# Mutating an antibody against a MazG domain protein

Our target is a MazG nucleotide pyrophosphohydrolase domain-containing protein.

Here is its sequence: MSLADKMAEATYGAMELIVDELQAAEEKHPGWPSDPIHGTAIMVEEAGKATQAAIDCIYSDGDVERLRRMLARTGAMAVRALVNLEPAEQADNN

And here is our starting antibody Fv, with each chain numbered sequentially: VH: QVQLQQSGAELVKPGASVKLSCTPSGFSFKALSIQWVKQRPEQGLEWIGRIIVSLGNTKYDPKFQGKATITADTSSNTAYLQLSSLTSEDTAVYYCASPDPLKLVVQGFAYWGQGTTVTVSS VL: DIEMTQSPSSLGVSVGEKVTMSCKSSQNLLLNVLKQNLLAWYQQKPGQSPKLLIYWASNRHSGVPDRFTGTGSGTDFTLTISSVKAEDLAVYYCQQYRKKPFTFGAGTKLELK

Modelled complex:
């Protein structure tokens, strides 16, 4: 089994969840802020929800599927932030 | 190459349930996302839902909520579609399908099973 | 749900003809982060399963002959067969996978005159 095959086996499920949340996020909020502090804060908000979901799984009757969804949403916002990060010479176009 | 082998034809009565199987080969089962698609002559192709096998995570078209249940059994490397409370509207060919697991981004359904015909008759 | 409208419903052709068929979606299929339209084309011959021809609106799947070309963006898409062969006689479906539930067009049937 090639390295590419092993990588696909290990990561495909997680990447599909991230892509699912990315598609949903673009439908709900098609735009992305040009301010990198604002963009990063969006991801941090989702990470906070993921942390709360993890706490709920440990200390309450938390749903592991919610934790998976919040983690995937955090990953999706990181991807959006990276793709939309503008070069410095284009930052004043905002 | 991924191959998807589906279970044989079903003749069932209204009100019953049926469980269809899809057994992939040629790639790790846990690396697959198994999609289910219904085909009727007048209605064309309808996506039912999918399961991400490694995670047991499912998504359904709301039209099939309560009708369809998608599961996967990693001990037998088999995905299942269960259809409940069968009516004549459930008479169709049911396909399992999969995106190419070697791609990190969804590129449509590269692999399809041969289809299972379900006939609901009194 | 995103509605997919295919036209025509059927086409009569002779071997060697160039044919085009249309697929229109009720919503934009572009995913901005990928800069790709999440639109696929499938071929289904009688008694067979669908076969993937085109993904991302314009990319040929492995093994698909060069005579099949997908074009279009946003909501308007076209499949072109530059010179039809007898083996191309089938029903052609478009599918969006931009938004769940994934949806298919009703199909365009390609028939020999």
């Amino acid at each position: 089994m090639s390295l590419a095959d092993k990588m696909a086996e290990a990561t495909y499920g997680a990447m599909e969840l991230i892509v699912d949340e990315l598609q949903a996020a673009e439908e709900k909020h098609p735009g992305w802020p040009s301010d990198p502090i604002h963009g990063t804060a969006i991801m941090v908000e989702e990470a906070g929800k993921a942390t709360q979901a993890a706490i709920d799984c440990i200390y309450s009757d938390g749903d592991v599927e919610r934790l998976r969804r919040m983690l995937a949403r955090t990953g999706a916002m990181a991807v959006r932030a990276l793709v939309n990060l503008e070069p410095a010479e284009q930052a004043d176009n905002n | 190459q991924v191959q998807l082998q589906q279970s044989g034809a079903e003749l069932v009565k209204p009100g019953a349930s049926v469980k269809l199987s899809c057994t992939p080969s040629g790639f790790s089962f846990k690396a697959l996302s198994i999609q289910w698609v219904k085909q009727r002559p007048e209605q064309g192709l309808e996506w039912i839902g999918r399961i991400i096998v490694s995670l047991g995570n499912t998504k359904y078209d709301p039209k099939f909520q309560g009708k369809a249940t998608i599961t996967a059994d990693t001990s037998s490397n088999t995905a299942y579609l269960q259809l409940s409370s069968l009516t004549s509207e459930d008479t169709a060919v049911y396909y399992c399908a999969s995106p190419d697991p070697l791609k990190l981004v969804v590129q449509g359904f590269a692999y399809w099973g041969q289809g299972t015909t379900v006939t609901v008759s009194s | 749900d995103i509605e997919m409208t295919q036209s025509p419903s059927s086409l009569g052709v002779s071997v060697g003809e160039k044919v085009t068929m249309s697929c229109k979606s009720s919503q934009n299929l572009l995913l901005n982060v990928l800069k790709q339209n999440l639109l696929a084309w499938y071929q289904q011959k009688p008694g067979q399963s669908p076969k993937l021809l085109i993904y991302w609106a314009s990319n040929r799947h492995s093994g698909v002959p060069d005579r099949f070309t997908g074009t279009g963006s946003g909501t308007d898409f076209t499949l072109t067969i530059s010179s039809v062969k007898a083996e191309d006689l089938a029903v052609y479906y478009c599918q969006q996978y931009r938004k769940k539930p994934f949806t298919f067009g009703a199909g365009t049937k390609l028939e020999l005159k």

All structures and binding effects here are computed rather than measured.

## Trial 1: heavy-chain S to D at position 28, light-chain K to G at position 99

Introduced together, these mutations are predicted to be neutral for binding. In CDR-H1, D28 replaces a hydrogen bond to target E9 with a nearby like charge. In CDR-L3, glycine gives up a salt bridge to target E27. Both look costly, so the contacts don't readily explain the tie. We keep the starting design as the current lead.

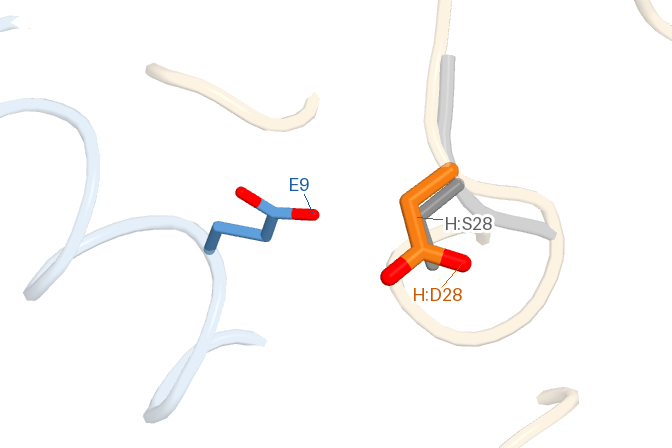
Heavy-chain S to D at position 28 beside target E9, with the old side chain gray, the new orange and the target blue. Each close-up shows one of several predicted models, with close polar atoms joined by dashes; some don't hold up in repeat predictions, and the text doesn't count them.

## Trial 2: heavy-chain A to V at position 31, light-chain L to V at position 31

Set against the current lead, this variant is a far weaker predicted binder. Heavy-chain A31 normally rests against target E9, and light-chain L31 against target Q23 and E26. The mutant cannot be placed reliably, so we have no new contacts to interpret.

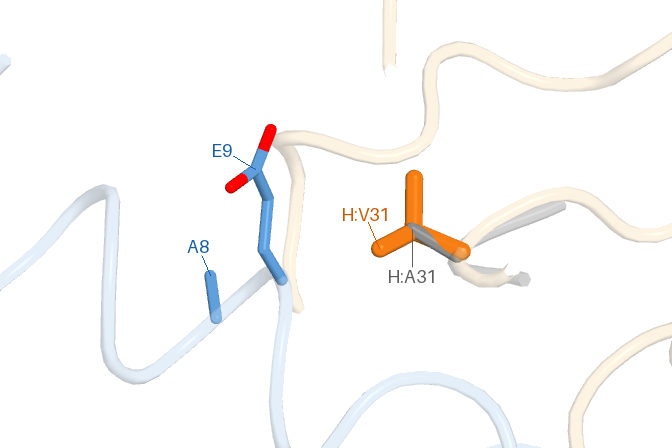
Heavy-chain A to V at position 31, near target A8 and E9.

## Trial 3: heavy-chain S to Y at position 28, light-chain N to Y at position 32

These mutations weaken the modelled association. Heavy-chain Y28 loses serine's hydrogen bond to target E9. Light-chain Y32 keeps a backbone hydrogen bond to target E26 but no longer nestles against it. Perhaps the rings fit poorly where small polar groups sit comfortably.

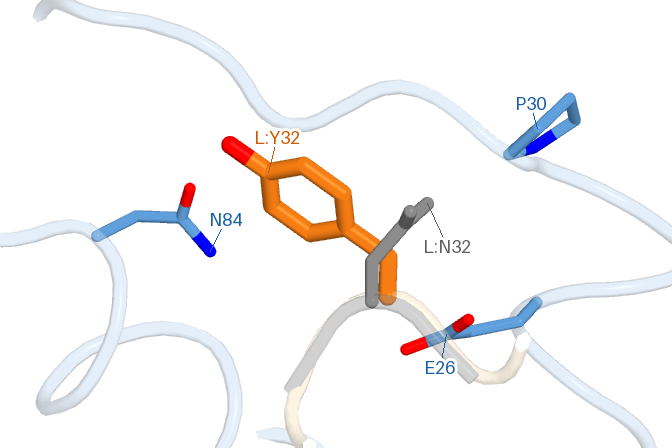
Light-chain N to Y at position 32, near target E26, P30 and N84.

## Trial 4: light-chain R to A at position 98 and K to N at position 100

This CDR-L3 pair is expected to leave the antibody less able to bind. We lose R98's hydrogen bonds with target Q23 and K100's salt bridge to target D20. Heavy-chain K59 picks up that aspartate, apparently without making up the difference.

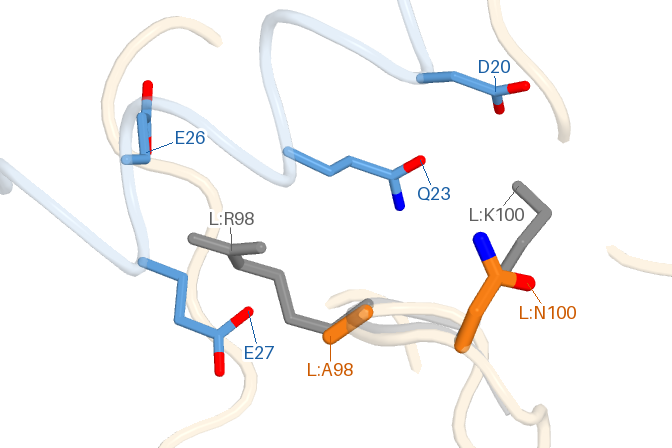
Light-chain R to A at position 98 and K to N at position 100, near target D20 and Q23.

## Trial 5: heavy-chain I to F at position 52 and D to S at position 100

With these mutations, the complex is predicted to form far less readily. I52, in CDR-H2, lies against target G13, E16 and L17, while D100, in CDR-H3, only grazes target Y12. A ring may crowd isoleucine's site, but without a dependable mutant structure, that remains a guess.

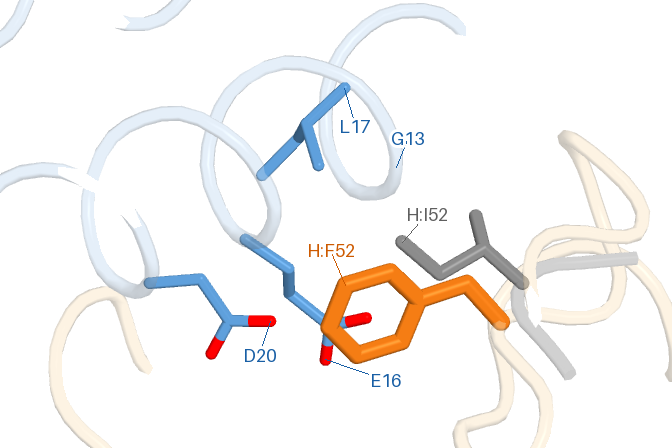
Heavy-chain I to F at position 52, near target G13, E16 and L17.

## Trial 6: heavy-chain P to Q at position 99, light-chain R to T at position 98

This pair is a large setback for predicted binding. Heavy-chain position 99 skims target Y12 either way, while light-chain T98 loses arginine's hydrogen bonds with target Q23. Removing proline might also loosen CDR-H3, and we cannot separate the two effects.

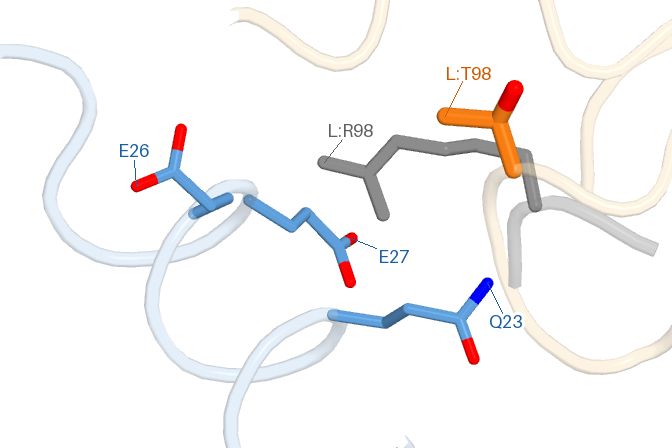
Light-chain R to T at position 98, near target Q23, E26 and E27.

## Trial 7: heavy-chain P to G at position 101, light-chain R to V at position 98

Compared with the current lead, this is a weaker binder in the model. Again the hydrogen bonds between light-chain position 98 and target Q23 disappear. Heavy-chain position 101 hardly meets the target before or after, though glycine could make its loop floppier.

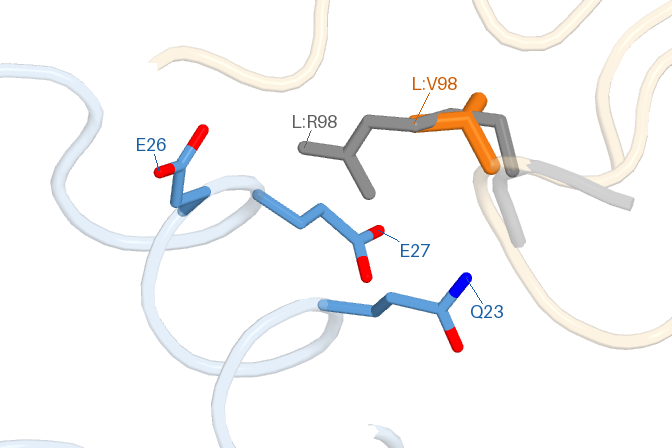
Light-chain R to V at position 98, near target Q23, E26 and E27.

## Trial 8: heavy-chain K to R at position 103 and L to I at position 104

These CDR-H3 mutations leave the computed association about the same. R103 loses lysine's faint contact with target Y12, and I104 settles against target M15. Both preserve side-chain character, which may explain the tie. The starting design remains the current lead.

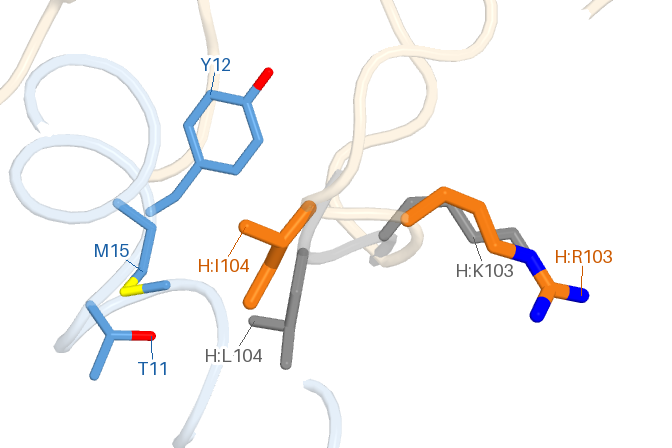
Heavy-chain K to R at position 103 and L to I at position 104, near target Y12 and M15.

## Trial 9: heavy-chain V to S at position 106, light-chain L to F at position 31

This variant is expected to be better able to bind. Heavy-chain S106 trades a marginal contact with target Y12 for a hydrogen bond to target Q23. Light-chain F31 keeps leucine's contacts and also reaches the target's hydrophobic V19 and L22. Either could help, and we carry both forward.

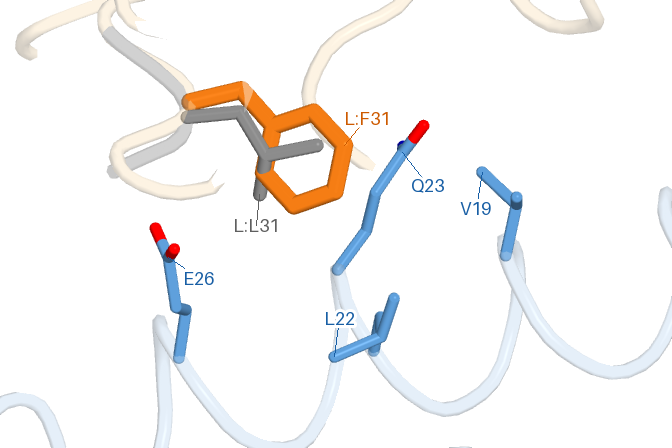
Light-chain L to F at position 31, near target V19, L22, Q23 and E26.

## Trial 10: heavy-chain S to H at position 28, light-chain K to Y at position 100

Here the modelled complex forms less readily. Heavy-chain H28 touches target M1 and E9 but loses serine's hydrogen bond. Light-chain Y100 offers target D20 a hydrogen bond in place of a salt bridge. Both acidic residues plausibly end up with poorer partners.

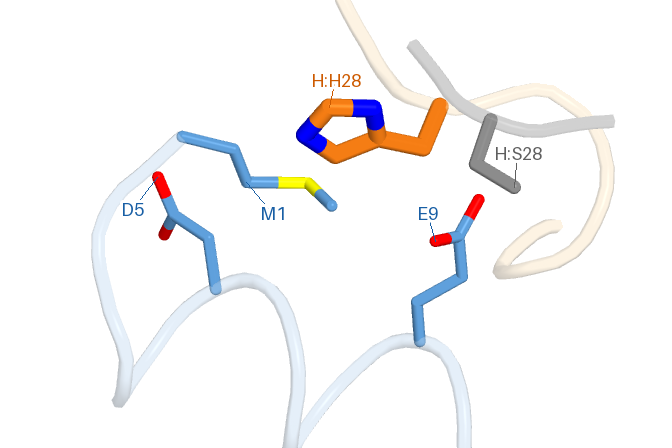
Heavy-chain S to H at position 28, near target M1, D5 and E9.

## Trial 11: heavy-chain D to T at position 100, light-chain F to A at position 31

Together these are a neutral change for predicted binding, so the current lead stays. Heavy-chain T100 has no lasting target contact, and light-chain A31 sheds nearly all the ring's packing. New contacts from heavy-chain L102 and light-chain V33 may compensate, or the ring may matter little.

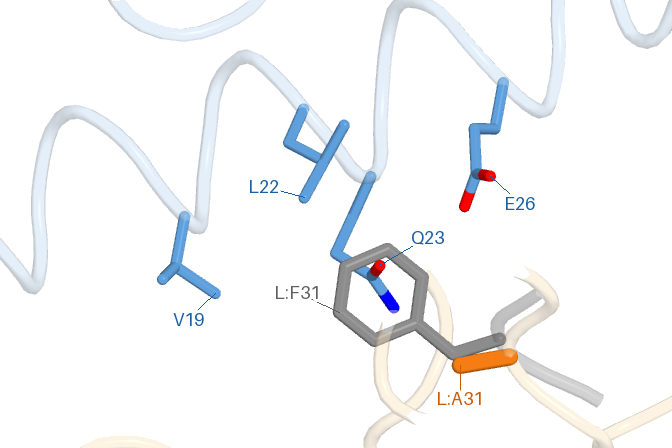
Light-chain F to A at position 31, near target V19, L22, Q23 and E26.

## Trial 12: heavy-chain F to M at position 27, light-chain R to T at position 98

Against the current lead, this variant is predicted to be an equivalent binder, and we leave it behind. Heavy-chain M27 largely lets go of target D5 and A8. Light-chain T98 loses arginine's contacts, now including a salt bridge to target E26, except for a backbone hydrogen bond to target Q23. So trial 6's large setback may reflect its other mutation or its different background.

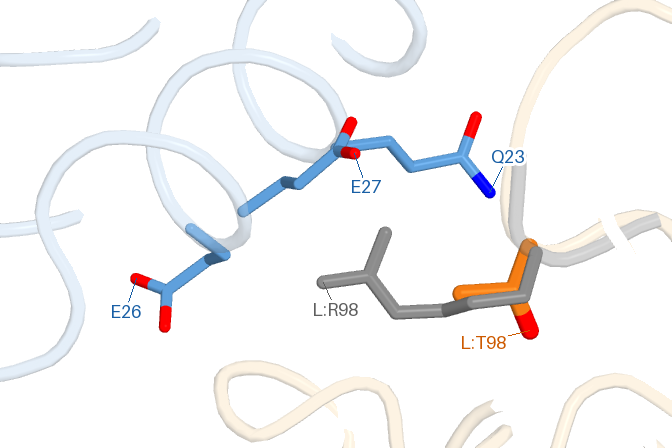
Light-chain R to T at position 98, near target Q23, E26 and E27.

## Trial 13: heavy-chain S to T at position 28 and V to P at position 105

Relative to the current lead, this pair strengthens the predicted association, and we keep both. T28 preserves the hydrogen bond to target E9. P105, like valine, covers target Y12, M15, E16 and V19. The contacts don't explain the gain, though proline may steady CDR-H3 in its bound shape.

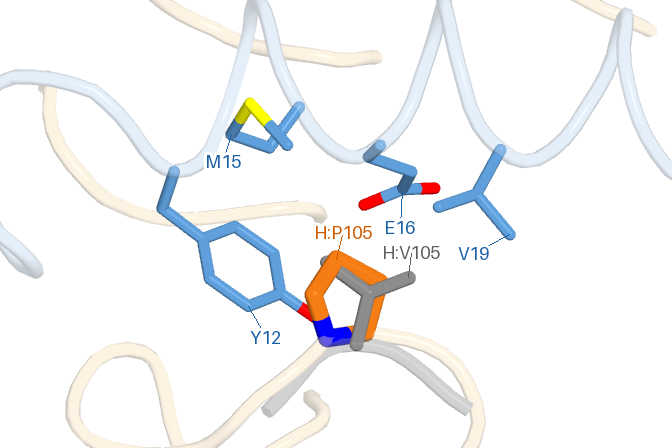
Heavy-chain V to P at position 105, near target Y12, M15, E16 and V19.

## Trial 14: heavy-chain L to F at position 55, light-chain F to L at position 31

These mutations are expected to leave the antibody better able to bind, and both go forward. In the current lead, heavy-chain L55 touches only target L17; F55 adds target G13, A14 and R68. Light-chain position 31 returns to leucine, releasing target V19 and L22. The new ring is a plausible contributor, since the target's small glycine and alanine leave room, but its effect isn't isolated.

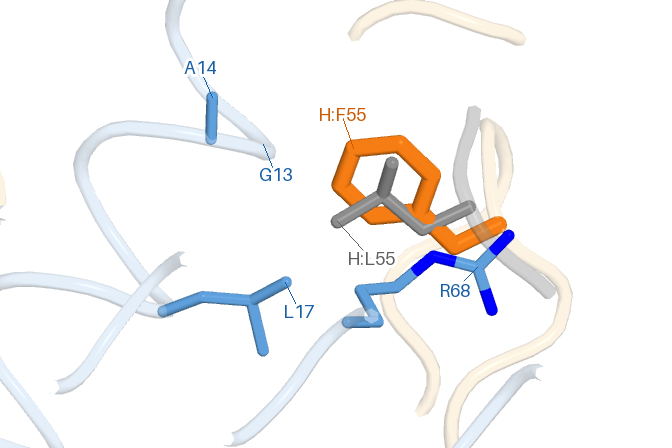
Heavy-chain L to F at position 55, near target G13, A14, L17 and R68.

## Trial 15: heavy-chain I to T at position 52 and D to S at position 100

Upon these mutations, the complex is computed to form far less readily. T52 gains a hydrogen bond to target E16 but loses packing there and on target L17. Heavy-chain P105 also slips off target Y12 and M15. Lost hydrophobic contact is a reasonable explanation, although S100, still peripheral, appears in trial 5 too.

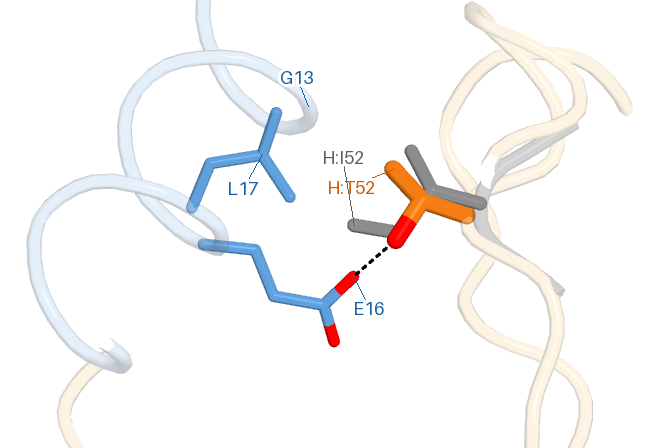
Heavy-chain I to T at position 52, near target G13, E16 and L17.

## Trial 16: heavy-chain T to S at position 28 and P to S at position 105

Introduced into the current lead, this pair is a setback for predicted binding. S28 still hydrogen-bonds to target E9, with less packing. S105 retains target E16 but abandons Y12, M15 and V19, a largely nonpolar patch that probably suits serine poorly.

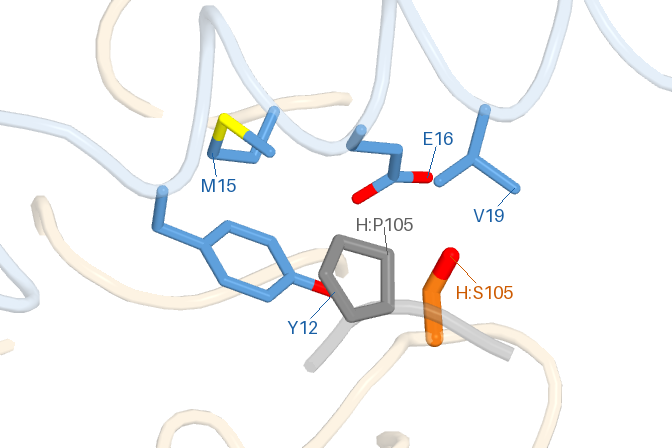
Heavy-chain P to S at position 105, near target Y12, M15, E16 and V19.

## Trial 17: heavy-chain F to W at position 27 and R to K at position 50

This variant is modelled as an equivalent binder, so the current lead stands. W27 extends from target E9 to M1 and D5, while heavy-chain N57 loses its hydrogen bond to target E65. K50 preserves arginine's salt bridges to target E16 and D20, suggesting either positive residue serves.

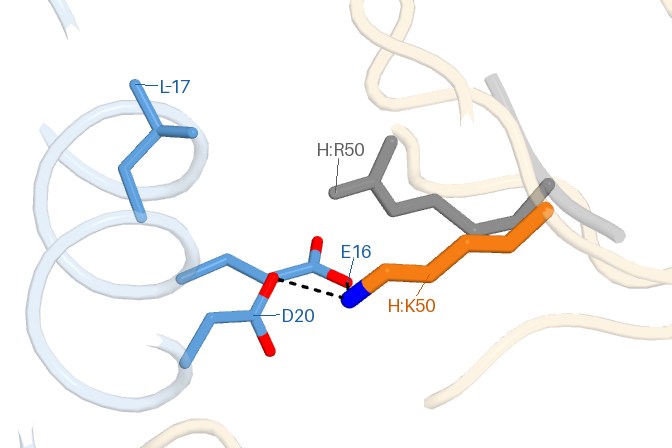
Heavy-chain R to K at position 50, near target E16, L17 and D20.

## The final design and what this target wants

The best design comes from trial 14 and is predicted to bind far better than the start. Its heavy chain carries S to T at position 28, L to F at position 55, V to P at position 105 and V to S at position 106. Its light chain is back where it began.

Here is the sequence: VH: QVQLQQSGAELVKPGASVKLSCTPSGFTFKALSIQWVKQRPEQGLEWIGRIIVSFGNTKYDPKFQGKATITADTSSNTAYLQLSSLTSEDTAVYYCASPDPLKLPSQGFAYWGQGTTVTVSS VL: DIEMTQSPSSLGVSVGEKVTMSCKSSQNLLLNVLKQNLLAWYQQKPGQSPKLLIYWASNRHSGVPDRFTGTGSGTDFTLTISSVKAEDLAVYYCQQYRKKPFTFGAGTKLELK

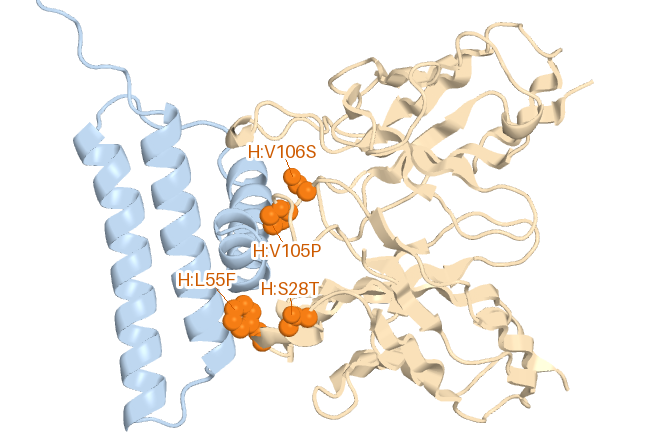
The final complex, with the target pale blue, the antibody pale orange and side chains that differ from the start as orange spheres.

Because the mutations come in pairs, our lessons about single positions are inferences. The predictions favor hydrophobic cover on the target helix from Y12 to V19, supplied by heavy-chain I52, aromatic F55 and compact P105. Around that, they favor small hydroxyl side chains: heavy-chain T28 for target E9, and possibly heavy-chain S106, though its hydrogen bond doesn't persist in the final complex.

They also favor positive charge at heavy-chain position 50 and light-chain position 100, facing the target's acidic E16 and D20. Light-chain positions 31 to 33 and R98 engage the target around Q23 and E26, with some room for substitution.

What should we avoid? Predicted binding falls in variants with rings at heavy-chain position 28, replacements for heavy-chain I52 or the CDR-H3 prolines, or an uncharged residue at light-chain position 100.